The starting design is a 79-residue minibinder that lays its first and third helices against an acidic face of its target, 4-hydroxy-3-methylbut-2-enyl diphosphate reductase.

Target sequence: MKLWEYVDKNVRLVLSDGTSIVGKVIDWFDGYDLDGYDEIVIDDYSYSESSIKEIEIVKGEQLNSRKEV

Starting design: SARERRIMISLAVRGFERLALKEARGRPLSPEQARFLSLMLRIRRRKPMSDLSDGEYERVRREYYEYKKAEPAERAAAQ

Computed backbone of the complex, before any changes:
Amino acid sequence: MKLWEYVDKNVRLVLSDGTSIVGKVIDWFDGYDLDGYDEIVIDDYSYSESSIKEIEIVKGEQLNSRKEV
Amino acid sequence: SARERRIMISLAVRGFERLALKEARGRPLSPEQARFLSLMLRIRRRKPMSDLSDGEYERVRREYYEYKKAEPAERAAAQ
């Protein structure tokens, strides 16, 4: 996972315990040569690569399209 | 805001700790990384990070951003 590519992106993050988080990634920390795991920061919490099951970029609301049925 | 400042200080401390460990392991630091590490060492030797003046805080924020700006390219080059 190239976690540094998500900095300044809004993401949906799914943790290994099933928790789902939506927010903007404000920073990333390299663990490659130090602790073995990278981390990302969303708000005031950090999430280790080892606890991340899924991460995907979300475009925010694409509600400008008509949604009437 | 007080929350934004608290978060920024937390990031700076974590960045400092990682750069200090990187240096202890003999890994080279970029000029930006070395400058940030030096700034943080000078401040933390004298006062807790909770006691930063506004000028000190803005300098820490600016130097942190400069160091982090280069980090993705450095990771890619290390692979």

On binder helix 1, L11, R14 and R18 gather around target F29, while L21 and R25 rest against target L34. In the following loop, R27 pairs with target D33. On helix 3, Y64 and K68 engage target D27, E71 and P72 lie against target W28, and R75 forms salt bridges with target D30 and D38. All structures and binding changes are computed, reflecting each variant's predicted interface rather than any measurement. Each design is made from the best so far, called the baseline, and all mutations are in the binder.

Against the target, the design with L11->F and G15->A is predicted to perform worse than the baseline. Binder L11 originally fits against target D27, F29 and V41, and G15 just grazes F29. The variant cannot be placed with confidence. Both side chains grow, so crowding is plausible, but their effects cannot be separated.

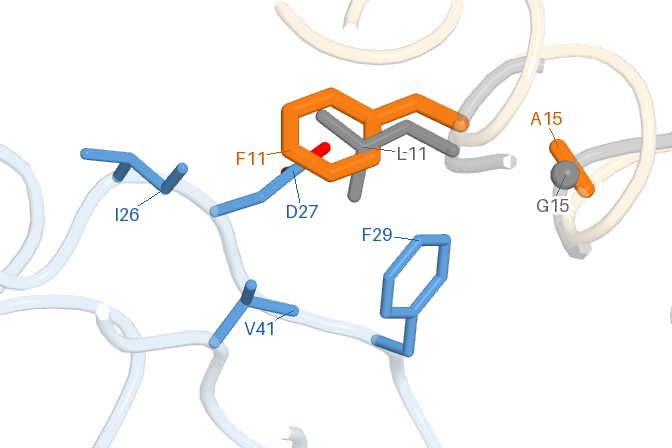
L11->F and G15->A near target I26, D27, F29 and V41, with old side chains gray, new ones orange and target residues blue. The close-ups each come from a single predicted structure, whose polar contacts are dashed; the text counts only contacts that most of the models share.

The predicted binding change for R3->H with R25->P is a large decrease. Binder R3 only brushes target D43 and D44, whereas R25 hydrogen-bonds to the backbone of target D33 and L34. No reliable pose emerges. Proline cannot donate those bonds and can distort a helix, making it the likelier culprit.

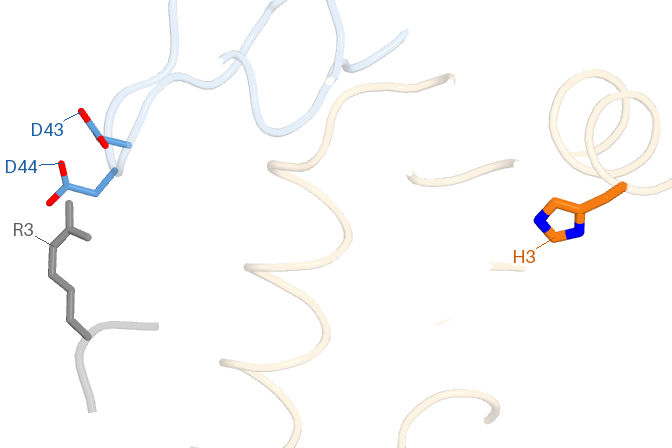
R3->H near target D43 and D44, with the variant laid onto the baseline's pose.

Engineered into the baseline, R14->H is predicted to preserve binding. The arginine lies on target F29, forms a salt bridge with E39 and hydrogen-bonds to S46. Histidine keeps all three partners, now hydrogen-bonding to E39, which suggests that a polar contact can stand in for the charge pair. With no clear gain, the baseline keeps R14.

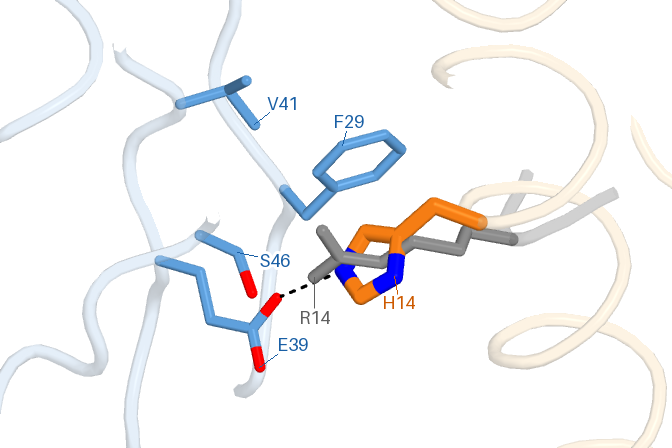
R14->H among target F29, E39, V41 and S46.

The binder carrying L21->K and K68->V falls far below the baseline in predicted binding. L21 normally makes a hydrophobic contact with target L34, while K68 pairs with target D27 and hydrogen-bonds to the backbone of W28. The variant has no dependable pose, and either change in chemistry could be responsible.

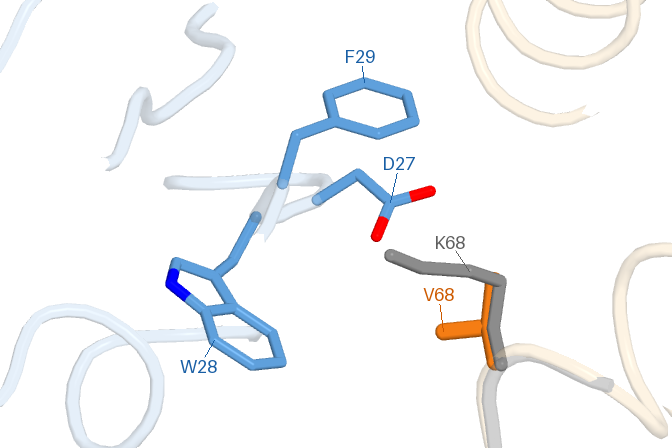
K68->V near target D27, W28 and F29, with the double variant laid onto the baseline's pose.

Against the target, K68->V alone is predicted to perform far worse than the baseline. The pose is again uncertain, so this mutation suffices for the loss, and the effect of L21->K remains unknown. Short, nonpolar valine can replace neither the lysine's salt bridge to target D27 nor its hydrogen bond to target W28.

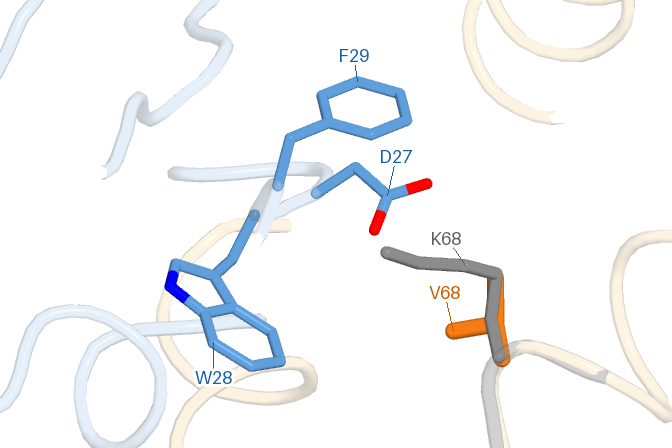
K68->V alone, laid onto the baseline's pose beside target D27, W28 and F29.

For R44->M, Y65->L and K69->R together, computed binding is essentially unchanged. None of these positions holds a lasting contact with the target before or after mutation, which fits the neutral result. The mutations are not kept.

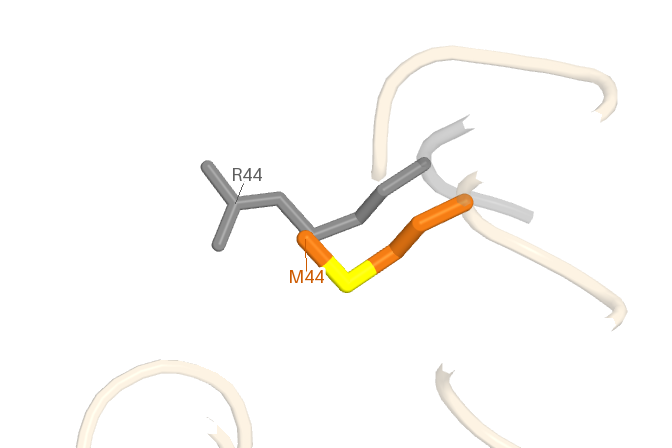
R44->M, with no target residue close enough to draw.

Introduced together, R27->P and Y64->L are predicted to loosen binding greatly. Proline removes the charge that pairs with target D33, and leucine removes the hydroxyl that bonds to target D27. Two links to acidic residues are thus at stake, but with no trustworthy pose and neither mutation tested alone, the loss cannot be assigned.

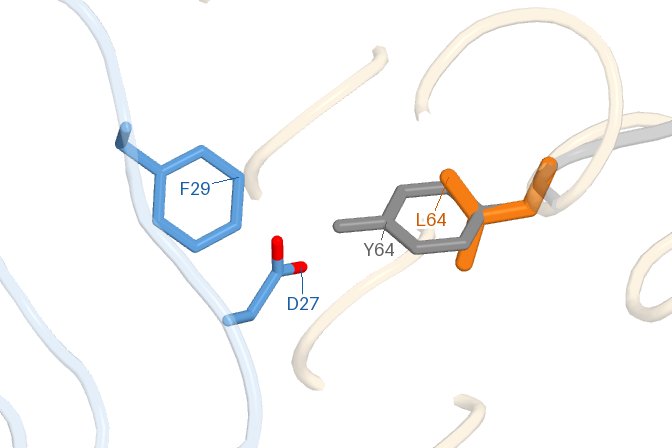
Y64->L beside target D27 and F29.

The binder carrying E74->R far outperforms the baseline in predicted binding. The glutamate has no stable target contact, whereas the arginine forms salt bridges with target D30 and D33. Reversing the charge probably turns an unfavorable neighbor of this acidic patch into a partner. Elsewhere, binder R27 gains a salt bridge with target D35, and R25 stops packing against target L34. This design becomes the baseline.

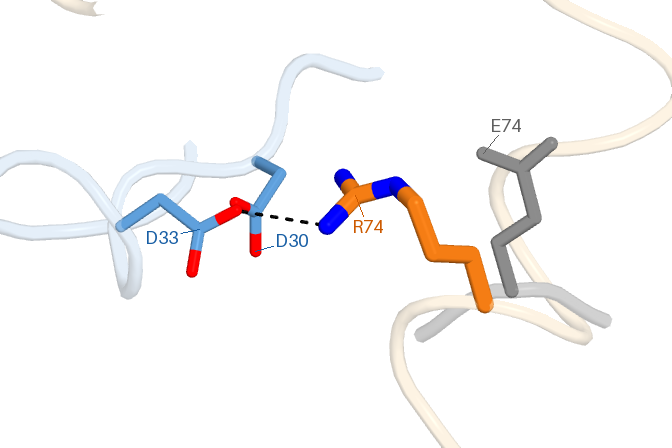
E74->R beside target D30 and D33.

Against the target, the design with Q33->K and E71->T is predicted to perform far worse than the new baseline. Binder E71 leans on target W28, but neither new residue makes a steady contact. Some packing is gained elsewhere, yet binder R14 loses its hydrogen bond to target S46, P72 leaves target W4, and R74 loses its bridge to target D30. These scattered changes suggest a shift in how the binder sits.

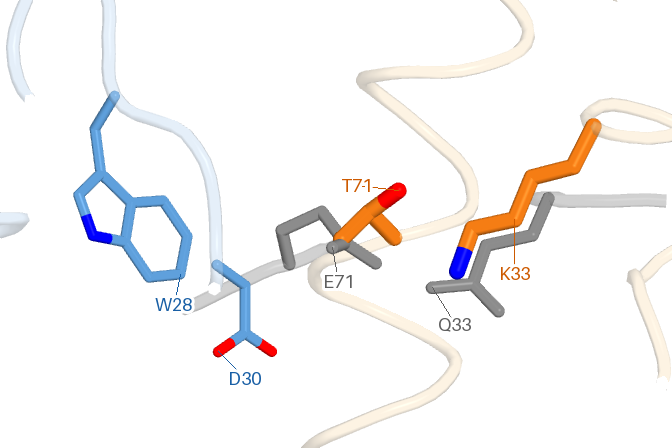
E71->T and Q33->K, with target W28 and D30.

The predicted effect of L11->F, Y64->F and R75->E is a large decrease in binding. Binder R75 lies against target W4, W28 and Y32 and pairs with D30 and D38, acids that a glutamate would be expected to repel. However, the design also enlarges position 11 and removes the hydroxyl at 64, and it yields no reliable pose to help distinguish these causes.

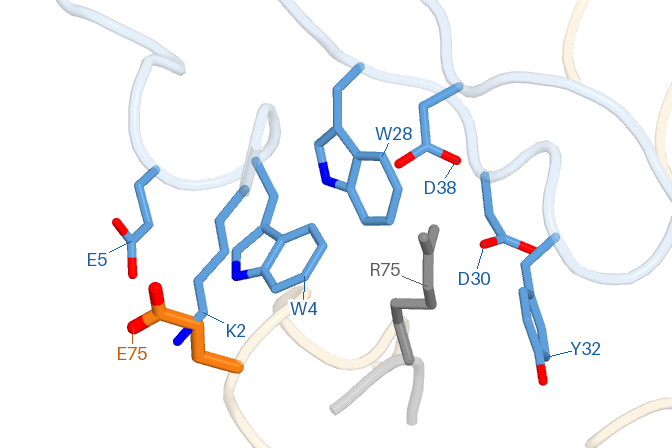
R75->E laid onto the baseline's pose, near target W4, W28, Y32, D30 and D38.

Engineered into the baseline, Y64->N, Y65->R and E71->T are predicted to tighten binding. N64 retains little of the tyrosine's contact with target D27, but R65 reaches a new partner, target D8, through a salt bridge. T71 touches target D30 as well as W28. Binder Q33 gains a hydrogen bond to target D33, and K68 settles against target D27 and F29, although R74 loses both its bridges and R18 loses one to target E39. No single mutation can take the credit, and E71->T has now appeared in both a loss and a gain. All three are carried forward.

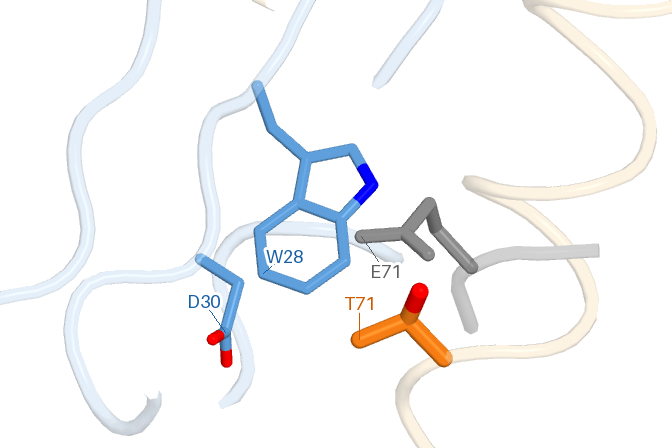
E71->T beside target W28 and D30.

The binder carrying I7->M and K68->Q is predicted to underperform the baseline by a wide margin. M7 makes fuller contact with target I26. Q68 hydrogen-bonds to target D27 and the W28 backbone but lacks the lysine's salt bridge and packing, and binder Q33 loses its bond to target D33. Together with the valine result, this suggests that hydrogen bonds alone are insufficient at 68, although M7 may contribute.

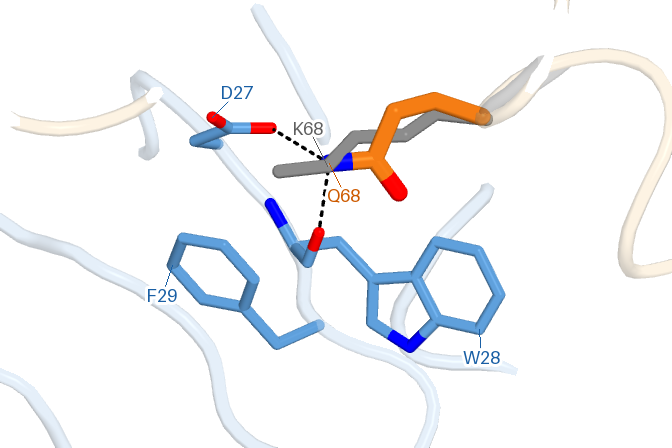
K68->Q beside target D27, W28 and F29.

Against the target, the Q33->L design is predicted to perform far worse than the baseline. The glutamine on binder helix 2 hydrogen-bonds to target D33, which leucine cannot do, and the variant finds no convincing pose. This single mutation suggests that the position now needs a polar group facing the acid.

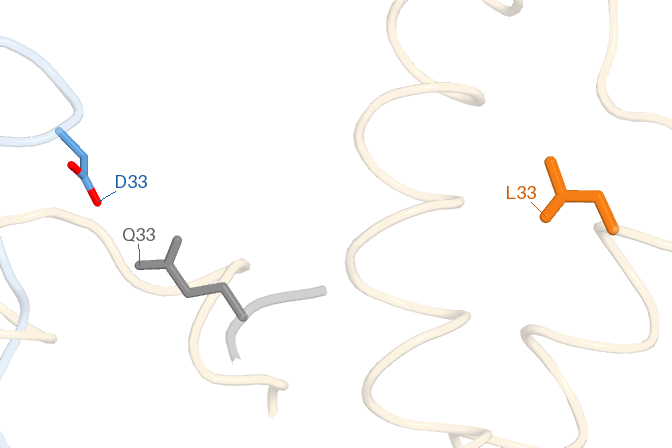
Binder Q33->L near target D33, laid onto the baseline's pose.

The computed binding change for T71->K is a decrease. Lysine adds salt bridges with target D30 and D33 but gives up the threonine's contact with target W28. Staying against the tryptophan may matter more here than adding charge, even on so acidic a surface.

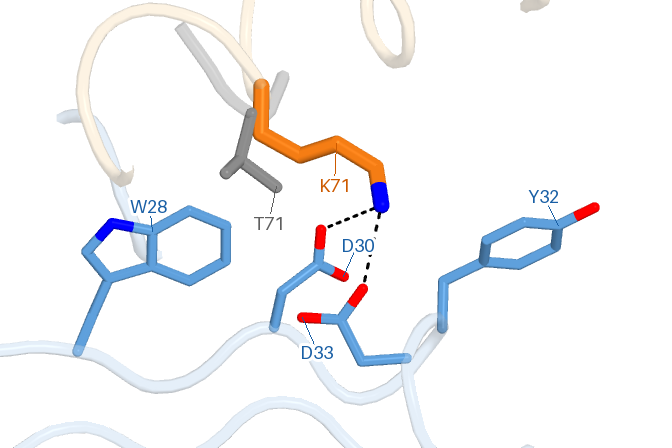
T71->K among target W28, D30, Y32 and D33.

Built into the baseline, R27->A and T71->F are predicted to loosen binding sharply. F71 keeps the threonine's partners, target W28 and D30. A27 still touches target D33 but loses the arginine's hydrogen bond to that residue's backbone and its bridge to target D35. Binder K22 shifts from target D33 to D30, and binder Q33 also lets go of D33. Losing the loop arginine is a plausible cause, though the bulk of F71 cannot be excluded.

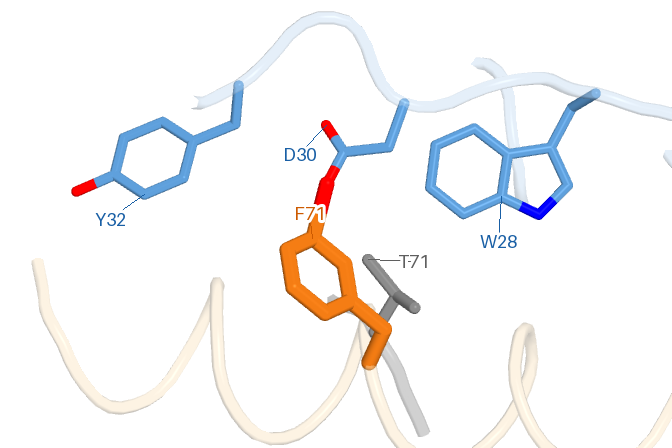
T71->F beside target W28, D30 and Y32.

The binder carrying L11->V and Q33->K outperforms the baseline in predicted binding. The smaller valine retains target D27, F29 and V41, and binder I7 takes up the contact with target I26. K33 replaces a hydrogen bond with salt bridges to target D30 and D33, and binder R18 regains its bridge to target E39. The same lysine made no steady contact earlier, so its role appears to depend on its surroundings. Both mutations enter the baseline, their separate contributions unresolved.

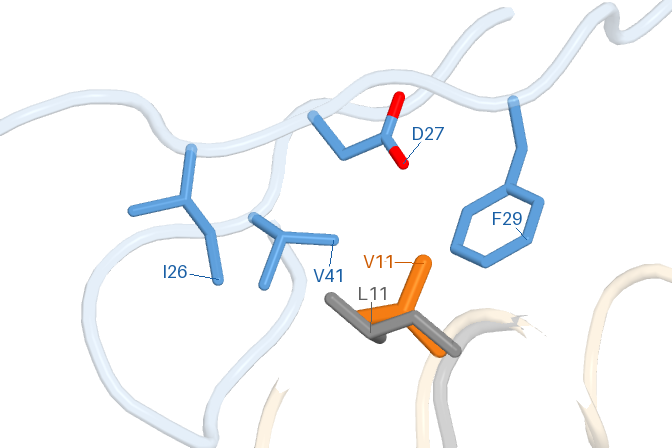
L11->V among target I26, D27, F29 and V41.

Against the target, the design with T71->E and P72->A is predicted to perform on par with the baseline. E71 stays against target W28 and D30, and A72 against target W4 and W28. The glutamate brings like charge near target D30 and D33, and binder K33 loses its bridge to D30, while Q79 gains a contact with target K2. The preserved packing may explain why the charge is tolerated. Neither mutation is kept.

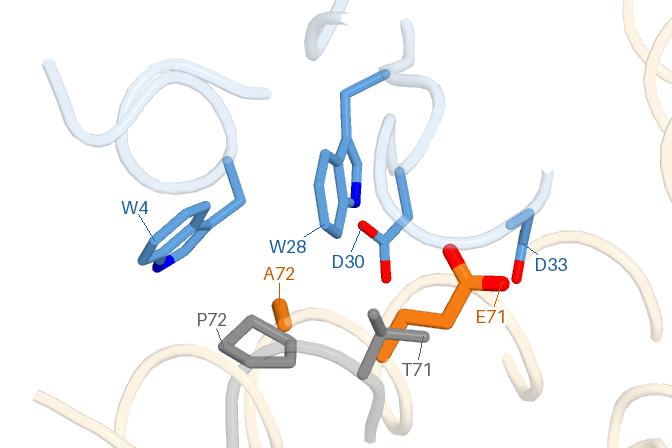
T71->E and P72->A near target W4, W28, D30 and D33.

The best design overall carries L11->V, Q33->K, Y64->N, Y65->R, E71->T and E74->R. It has a confidently modelled interface and is predicted to bind far better than the starting design.

Final design: SARERRIMISVAVRGFERLALKEARGRPLSPEKARFLSLMLRIRRRKPMSDLSDGEYERVRRENREYKKATPARRAAAQ

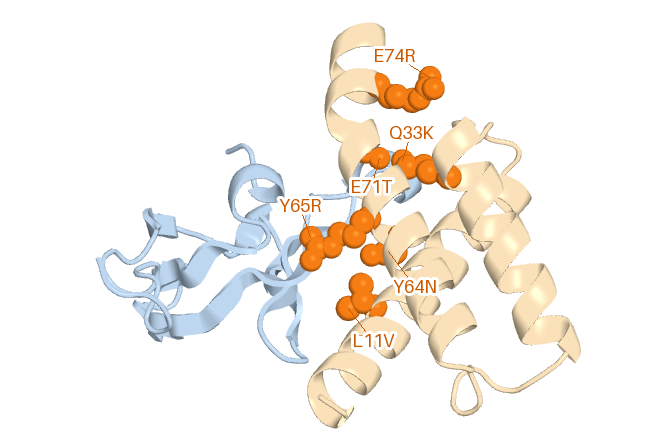
The final complex, with the target pale blue, the binder pale orange and side chains that differ from the start as orange spheres.

The predictions favor a binder that covers the target's aromatic and aliphatic residues and meets the surrounding acids with well-placed positive charges. On helix 1, that means aliphatic side chains at 7, 11 and 21 against target I26, F29, V41 and L34. Binder R18 and either arginine or histidine at 14 join contact with target F29 to a polar link with E39. Binder K22, R27 and a lysine or glutamine at 33 address the target's acidic stretch from D30 to D35.

On helix 3, the best-supported preference is lysine at 68, which engages target D27 and the W28 backbone. The favored design also has R65 facing target D8, R75 facing target D30 and D38, and residues at 71 and 72 that stay against target W28. Arginine at 74 brings a large predicted gain by itself, although its salt bridges do not persist in the final model.

The predictions disfavor replacing K68, putting leucine at 33, or trading the target W28 contact at 71 for extra charge. Less certainly, because these mutations come only in combinations, they also argue against phenylalanine at 11, proline at 25, the loss of R27 and an acid at 75.